User: The target is a transcriptional regulator from Paraglaciecola, with this sequence: MHLRTRKVIRKPEIKALTGLSNTSYFEQINKGLTVPFFSIGARAVAVYEDEITTVTTARAAGKSDDELREIVKALIKLREQSANDLFKHLAA
The starting binder, a 72-residue minibinder, has this one: MEEIKKYLKEKLDDEESVEYLIKKIEELIDEYKNKGSISEEEFYKKAKYLVKGIMGGPEYWEELKELLKKEN

Co-folded model of the target and the binder:
């Protein structure tokens, strides 16, 4: 197990970090310009704070929408890869 | 639509997410069934992307897909 801890955040903190209305944020998810939610149980959804920071950093660096879509695809893949890596260690 | 609305309200604790999904699903149904501006394949592809992005789980899409089939 790696010691890295990742913070999950929900819509109020996302709004504070992005400056976007909830509707604008939902539209960006639907356009592939930010990360999709994942379930945290109890009918609640979240994202990792570091993912929002990554998207914001890319926008601040002047990345195009197409570049953002590629970054978001990479972030989603990292979710899967990180989980797979951890599960291998647990099974060992 | 009433069955779909009930499902979304049961599975999400956030009213704004539910209202957004309802609006977007109604728009997709209108485009597919009334306007004919998108194919059946495009409808389910767009609906799947929308649902998975907001609800956070693949299981929600499989259940909603069956409800959408009844609507269409």
């Amino acid at each position: 197990m790696h010691l890295r801890t990742r913070k999950v955040i929900r819509k109020p903190e996302i709004k504070a970090l992005t400056g976007l209305s909830n509707t604008s944020y939902f539209e960006q998810i639907n356009k592939g310009l930010t990360v999709p939610f994942f379930s945290i149980g109890a009918r609640a959804v979240a994202v990792y704070e570091d993912e929002i920071t990554t998207v914001t950093t890319a926008r601040a660096a002047g990345k195009s929408d197409d570049e953002l879509r590629e970054i978001v695809k990479a972030l989603i893949k990292l979710r899967e890869q990180s989980a797979n890596d951890l599960f291998k260690h647990l099974a060992a | 639509m009433e069955e779909i609305k009930k499902y979304l309200k049961e599975k999400l604790d956030d009213e704004e997410s539910v209202e957004y999904l309802i609006k977007k699903i109604e728009e997709l149904i209108d485009e597919y069934k009334n306007k004919g501006s998108i194919s059946e394949e495009e409808f389910y592809k767009k609906a799947k992307y929308l649902v998975k992005g907001i609800m956070g789980g693949p299981e929600y899409w499989e259940e909603l897909k069956e409800l959408l089939k009844k609507e269409n």
The structures, and every gain, loss or null result discussed here, are computational estimates rather than measurements, so whether any of these designs really binds is unknown. The first step is Glu10Asp, in the binder's first helix. Can it be regarded as beneficial for engaging the target?

Model: No, it is predicted to be inconsequential, so Glu10 stays. The binder's residue 10 reaches the target's Arg43 through a backbone hydrogen bond, and that bond is still there with Asp. The side chain keeps its negative charge and is only a little shorter, which probably explains why so little changes.

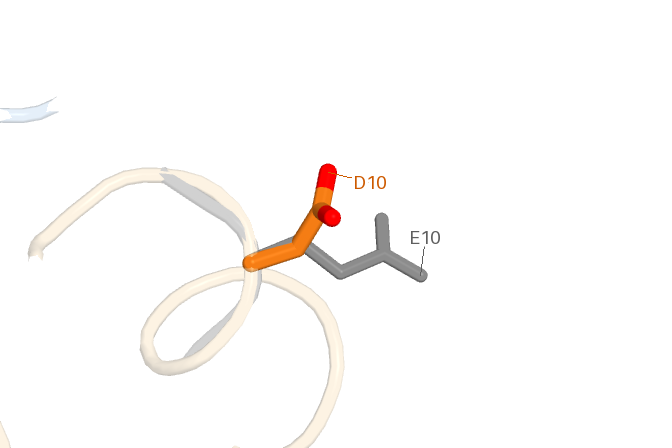
Close-up of Glu10Asp, with the old side chain in gray and the new one in orange; target residues would be blue, but none is close enough to be drawn. Dashes in these pictures mark polar contacts in a single prediction; some don't hold up in repeat predictions, and the text doesn't count them.

User: The next step joins three edits: Glu10Tyr + Asp13Pro + Tyr20His. Residue 13 is in the loop after the first helix, and residue 20 is in the second helix. Does this variant bind more tightly than the best design so far?

Model: No, binding is predicted to be weaker, and none of the three is kept. Tyr10 loses the backbone bond to the target's Arg43. Asp13 had a salt bridge with Arg10 and a backbone pairing with Arg43, while Pro13 only rests against Arg43. His20 still lies on Phe26 and Glu27, as Tyr20 did, but its hydrogen bond moves from Glu27 to Asn30. Losing the charge at 13 may well hurt, though the step can't say which edit matters most.

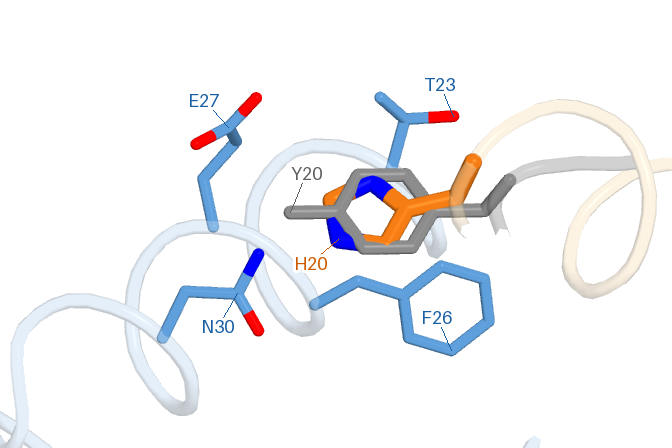
Close-up of Tyr20His beside the target's Thr23, Phe26, Glu27 and Asn30.

User: What about position 20 by itself? Does Tyr20Ser make this a better binder?

Model: No, a much worse one, by prediction. Tyr20 covers the target's Phe26 and Glu27 and hydrogen-bonds to Glu27. With Ser there, the modelling no longer places the binder on the target with any confidence, so there are no new contacts to read. The likely reason is size: Ser is polar but far too small to replace an aromatic ring against Phe26. Tyr20 remains.

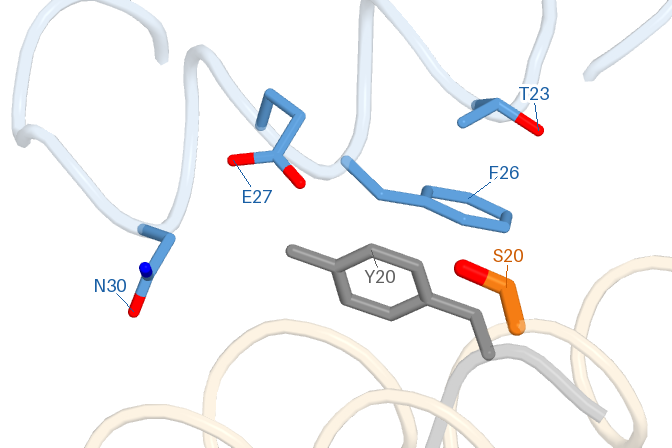
Close-up of Tyr20Ser beside the target's Thr23, Phe26, Glu27 and Asn30.

User: Now Leu50Lys + Gly53Pro + Gly56Ala, two edits in the third helix and one in the loop just after it. What's the binding verdict?

Model: Unfavorable: weaker binding is predicted, and the best design so far is unchanged. Residue 50 makes only slight contact with the target's Asn30 either way. Pro53 keeps Gly53's backbone pairing with Phe37 and adds contact with Ile29. Ala56 touches Phe38 and Ser39 but gives up Gly56's backbone pairing with Ser39. Nearby, the binder's Ile54 lets go of Ile29. The lost pairing at 56 is a plausible cause, but three edits moved at once and blame can't be assigned.

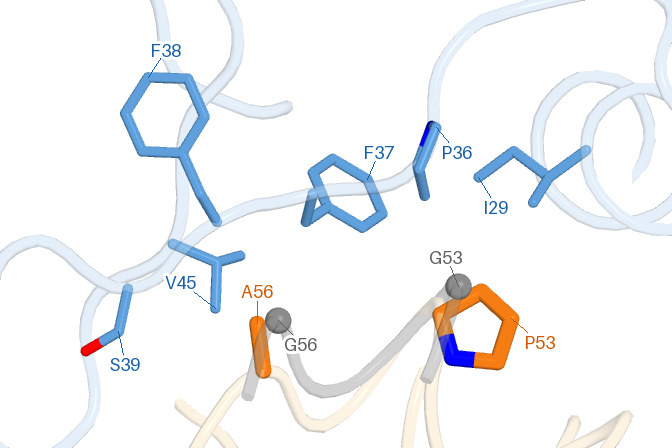
Close-up of Gly53Pro and Gly56Ala beside the target's Ile29, Pro36, Phe37, Phe38, Ser39 and Val45.

User: Asp14Gln comes next, in the loop leading into the second helix. Can it be regarded as beneficial?

Model: No, it is predicted to be detrimental, so Asp14 is retained. Asp14 sits against the target's Lys11 and forms a salt bridge with it. Gln14 stays in the same place and makes a hydrogen bond to Lys11, but it carries no charge. The inference is that a neutral partner is a poorer match for a positively charged lysine.

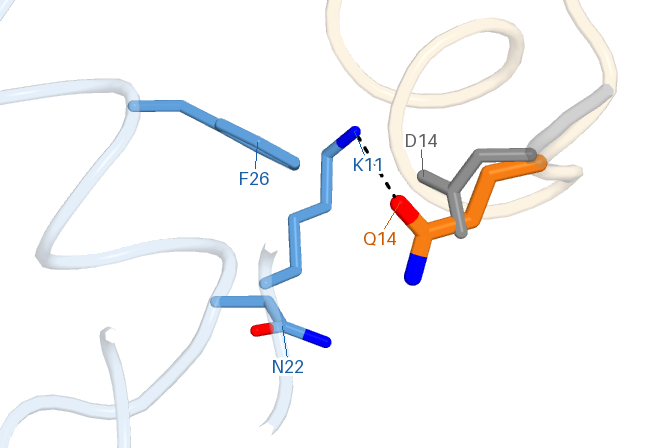
Close-up of Asp14Gln beside the target's Lys11, Asn22 and Phe26.

User: The next step is Ser17Leu + Leu50His + Ile54Val, with residue 17 in the second helix and the others in the third. Does it bind more tightly than the best design so far?

Model: No; the prediction is weaker binding, and all three edits are dropped. On paper there are gains: Leu17 covers the target's Phe26 and Phe37, where Ser17 made only slight contact, and His50 hydrogen-bonds to Asn30. Against that, Ile54 lay on Phe26 and Ile29, while the smaller Val54 touches Phe37 instead. That lost oily contact may outweigh the gains, but the edits weren't separated.

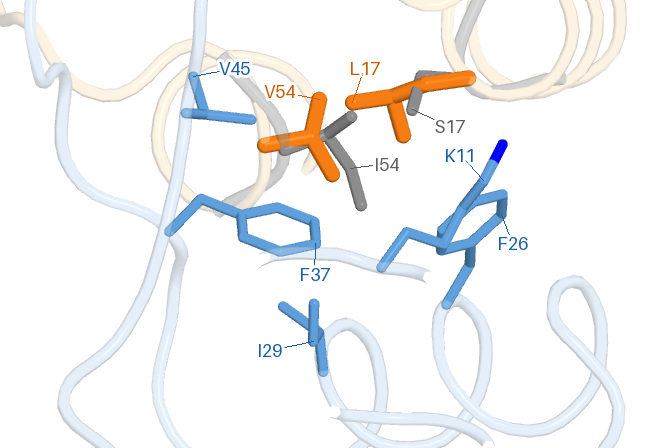
Close-up of Ser17Leu and Ile54Val beside the target's Lys11, Phe26, Ile29, Phe37 and Val45.

User: Does Tyr49Phe, in the third helix, make this binder a better one?

Model: No, it's predicted to be no different, and Tyr49 is left in place. Both side chains lie against the target's Asn30. The edit removes only the ring's hydroxyl, which has no hydrogen bond to the target in this design, so its loss probably costs little.

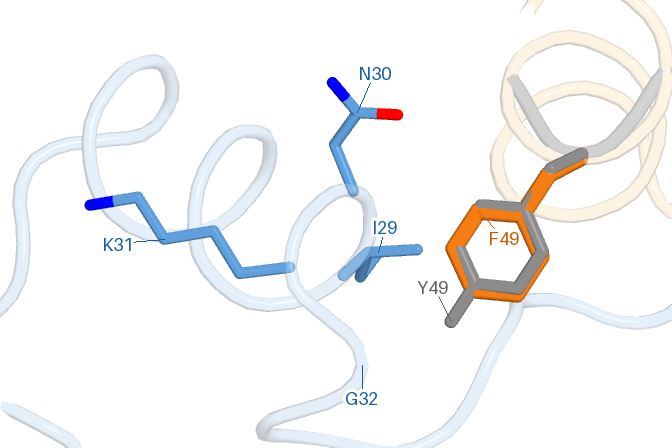
Close-up of Tyr49Phe beside the target's Ile29, Asn30, Lys31 and Gly32.

User: And Gly56Ile, in the loop after the third helix: what's the binding verdict?

Model: Strongly unfavorable: much weaker binding is predicted, and Gly56 stays. Gly56 pairs backbone to backbone with the target's Ser39. With Ile there, the model finds no reliable placement for the binder, so the new contacts are unknown. A bulky side chain probably leaves too little room for two backbones to sit this close.

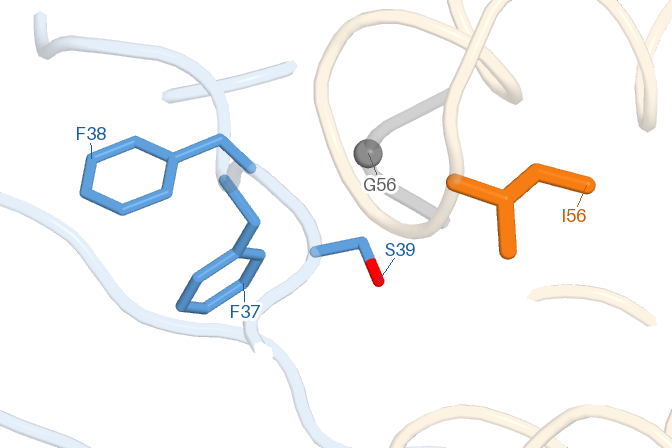
Close-up of Gly56Ile, laid onto the earlier design's pose, beside the target's Phe37, Phe38 and Ser39.

User: Next is Lys9Tyr + Asp13Ala + Gly53Ser, spread over the first helix, the loop after it and the third helix. Can this combination be regarded as beneficial?

Model: No, it is predicted to be inconsequential overall, so the best design so far carries on without it. Residue 9 contacts the target's Arg43 through its backbone, and Tyr9 does the same. Ala13 loses the salt bridge with Arg10 but keeps the backbone pairing with Arg43. Ser53 still pairs with Phe37 and also touches Pro36. Most of these contacts run through the backbone, which may be why the new side chains matter little, although small opposing effects could be hidden.

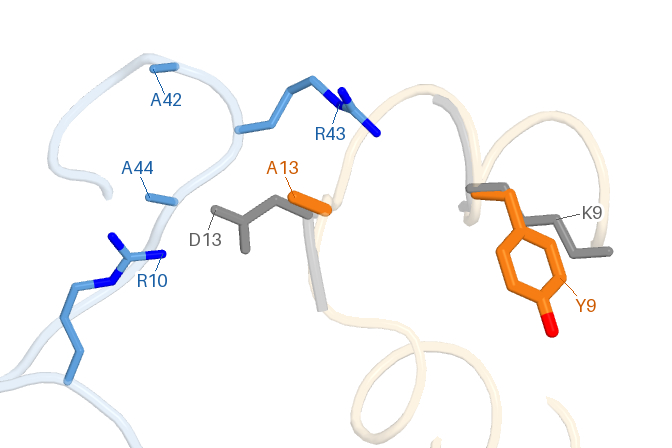
Close-up of Lys9Tyr and Asp13Ala beside the target's Arg10, Ala42, Arg43 and Ala44.

User: What happens with Leu12Glu + Glu16Leu + Tyr49Val, in the first loop, the second helix and the third helix? Does that variant bind more tightly?

Model: No; binding is predicted to be far weaker, and the edits are discarded. Before them, Leu12 gave a backbone bond to the target's Arg43, Glu16 hydrogen-bonded to Asn22, and Tyr49 lay on Asn30. Afterwards the binder can't be placed with confidence. Leu16 can't hydrogen-bond to Asn22 through its side chain, which is one likely cost, but the step doesn't show which edit does the damage.

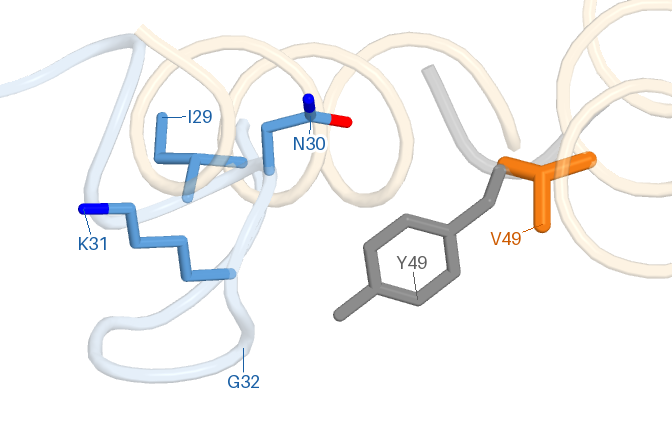
Close-up of Tyr49Val, laid onto the earlier design's pose, beside the target's Ile29, Asn30, Lys31 and Gly32.

User: Position 12 again, this time alone: Leu12Thr. Does it make this binder a better binder?

Model: Yes, it does, by prediction, and Thr12 is carried forward. The residue's backbone bond to the target's Arg43 is the same with Leu or Thr. The changes are elsewhere: Tyr20 now also touches Thr23, Tyr49 hydrogen-bonds to the backbone of Ile29, and Leu50 settles on Asn30, while Asp13 gives up its backbone pairing with Arg43. A polar side chain may simply suit this loop better than an oily one, but the contacts don't prove it.

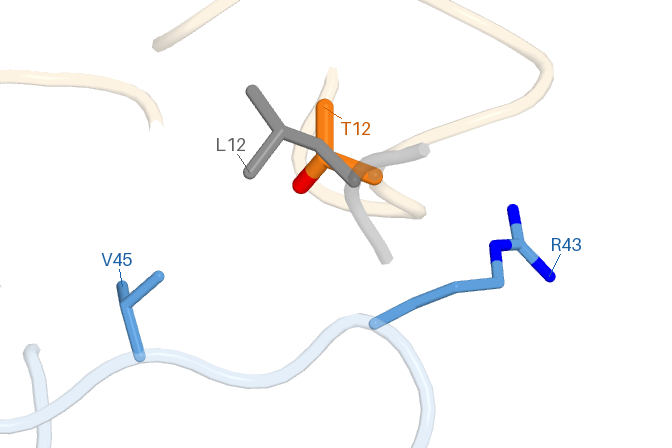
Close-up of Leu12Thr beside the target's Arg43 and Val45.

User: With Thr12 in place, what's the binding verdict on Asp14Val?

Model: Unfavorable: weaker binding is predicted, so Asp14 is kept. Val14 still touches the target's Lys11, but the salt bridge is gone. The neighboring Asp13 picks up a salt bridge with Lys11, which doesn't rescue the design. Lys9 also loses its backbone bond to Arg43, and Leu50 its contact with Asn30. As with Gln, the common factor is the missing negative charge at 14.

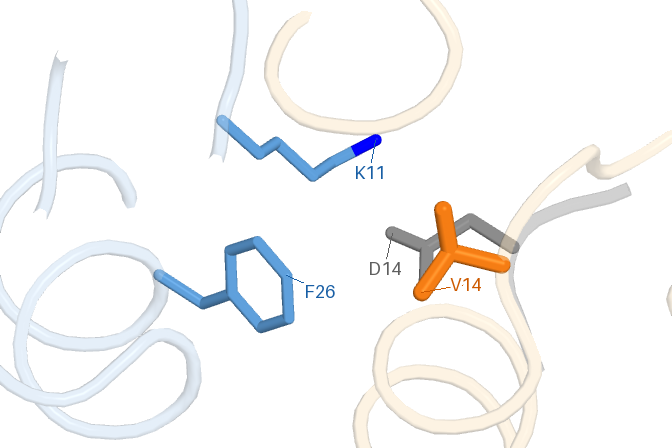
Close-up of Asp14Val beside the target's Lys11 and Phe26.

User: Then Glu10Ala + Glu16His + Gly56Leu, in the first helix, the second helix and the loop after the third. Can this set be regarded as beneficial?

Model: No, it is predicted to be severely detrimental, and the best design so far stands. Glu10 offers a backbone bond to the target's Arg43, Glu16 a hydrogen bond to Asn22, and Gly56 a backbone pairing with Ser39. With all three changed, no trustworthy placement remains. Leu56 is a natural suspect, since bulky Ile failed there alone, but this step doesn't isolate it.

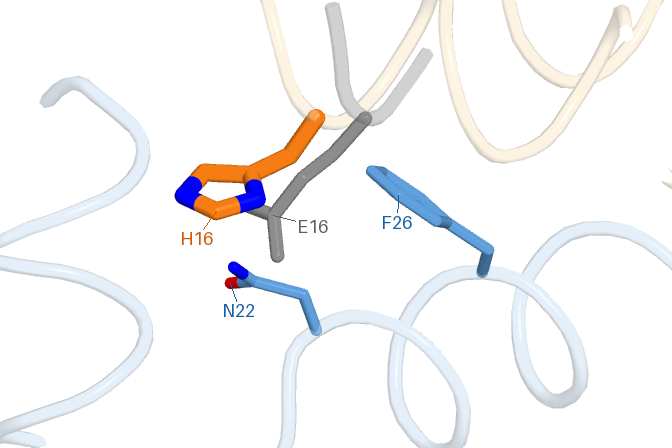
Close-up of Glu16His beside the target's Asn22 and Phe26.

User: How about Asp13Gly + Tyr49Glu + Glu59Leu, in the first loop, the third helix and the fourth helix? Does it bind more tightly than the best design so far?

Model: No, binding is predicted to be essentially unchanged, and nothing is adopted. That is surprising, because Glu49 loses Tyr49's contact with the target's Asn30 and its hydrogen bond to the backbone of Ile29. Thr12's backbone bond to Arg43 goes too. Residue 13 makes only slight contact with Arg43 before and after, and residue 59 has no lasting contact with the target. The contacts don't explain why the design holds up.

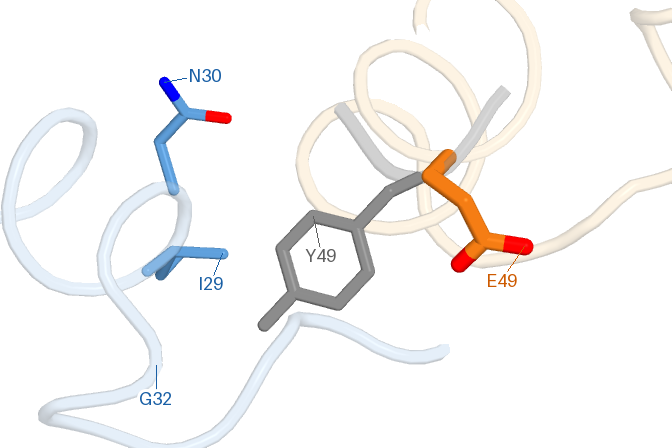
Close-up of Tyr49Glu beside the target's Ile29, Asn30 and Gly32.

User: Next, Ile4Val + Glu16Asp + Leu64Ile, in the first, second and fourth helices. Does this make a better binder?

Model: Yes, it is predicted to, and all three edits are carried forward. Only residue 16 touches the target: Asp16 keeps the hydrogen bond to Asn22 and adds contact with Phe26. Around it, Asp13 forms a salt bridge with Arg43 and Ser17 hydrogen-bonds to Lys11, while Ile54 loses Ile29. The shorter acid may fit better beside Asn22, but residues 4 and 64 could also contribute indirectly, so the credit is shared.

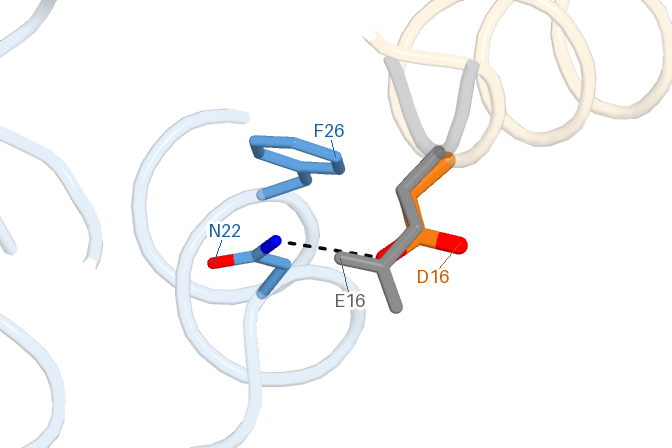
Close-up of Glu16Asp beside the target's Asn22 and Phe26.

User: On top of those, what's the binding verdict on Gly53Asn, in the third helix?

Model: Unfavorable: the prediction is weaker binding, and Gly53 stays. Asn53 keeps the backbone pairing with the target's Phe37 and also touches Pro36, so the local contacts look intact. The losses lie elsewhere: Asp16 no longer rests on Asn22, and Ser17 drops its hydrogen bond to Lys11. Asn's larger side chain may nudge the binder out of position, whereas the smaller Ser was tolerated here in a combined step.

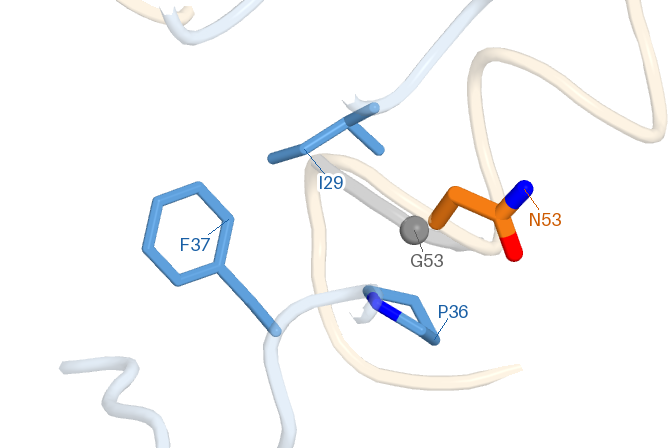
Close-up of Gly53Asn beside the target's Ile29, Pro36 and Phe37.

User: Which design is best overall, then?

Model: The one carrying Leu12Thr, Ile4Val, Glu16Asp and Leu64Ile. It is predicted to bind far more tightly than the starting design. Its sequence is: MEEVKKYLKEKTDDEDSVEYLIKKIEELIDEYKNKGSISEEEFYKKAKYLVKGIMGGPEYWEEIKELLKKEN

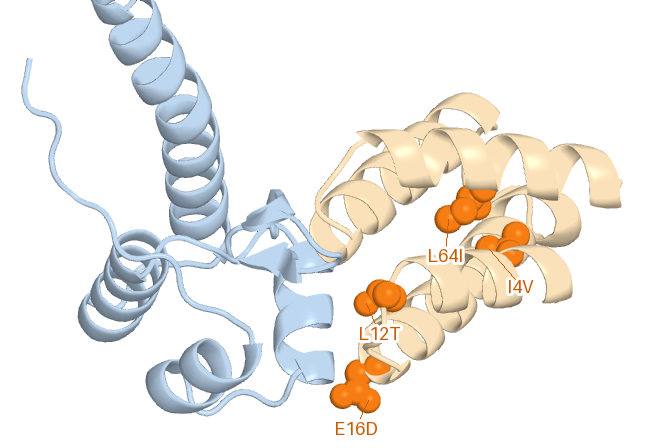
The whole final complex, with the target in pale blue, the binder in pale orange and the side chains that differ from the start as orange spheres.

User: What does this target want from a binder?

Model: The predictions favor a second helix that lies along the target's Asn22 to Asn30 stretch. Position 20 needs a large aromatic that can also hydrogen-bond: Tyr covers Phe26 and Glu27, and Ser there is ruinous. Position 14 needs a negative charge for Lys11, since neutral Gln and Val each do worse alone. Position 16 seems to want a short acid facing Asn22, though Asp arrived with two other edits. Lys24, opposite Glu27, makes a sensible charge pair that was never tested.

Where backbones pair, small residues look safest. Gly56, against Ser39, should not be given a bulky side chain such as Ile. Gly53, against Phe37, loses out to Asn, though Ser passed in company. At position 12, Thr is favored over Leu. Position 54 probably wants an oily side chain on Phe26, with Ile the safer choice than Val.

Other places are more forgiving. Asp is as good as Glu at 10, and Phe matches Tyr at 49. Position 13 accepted Ala and Gly within neutral combinations, but Pro appeared only in a weaker one. Above all, the predictions advise against removing the charge facing Lys11, shrinking the aromatic on Phe26, or crowding the backbone beside Ser39.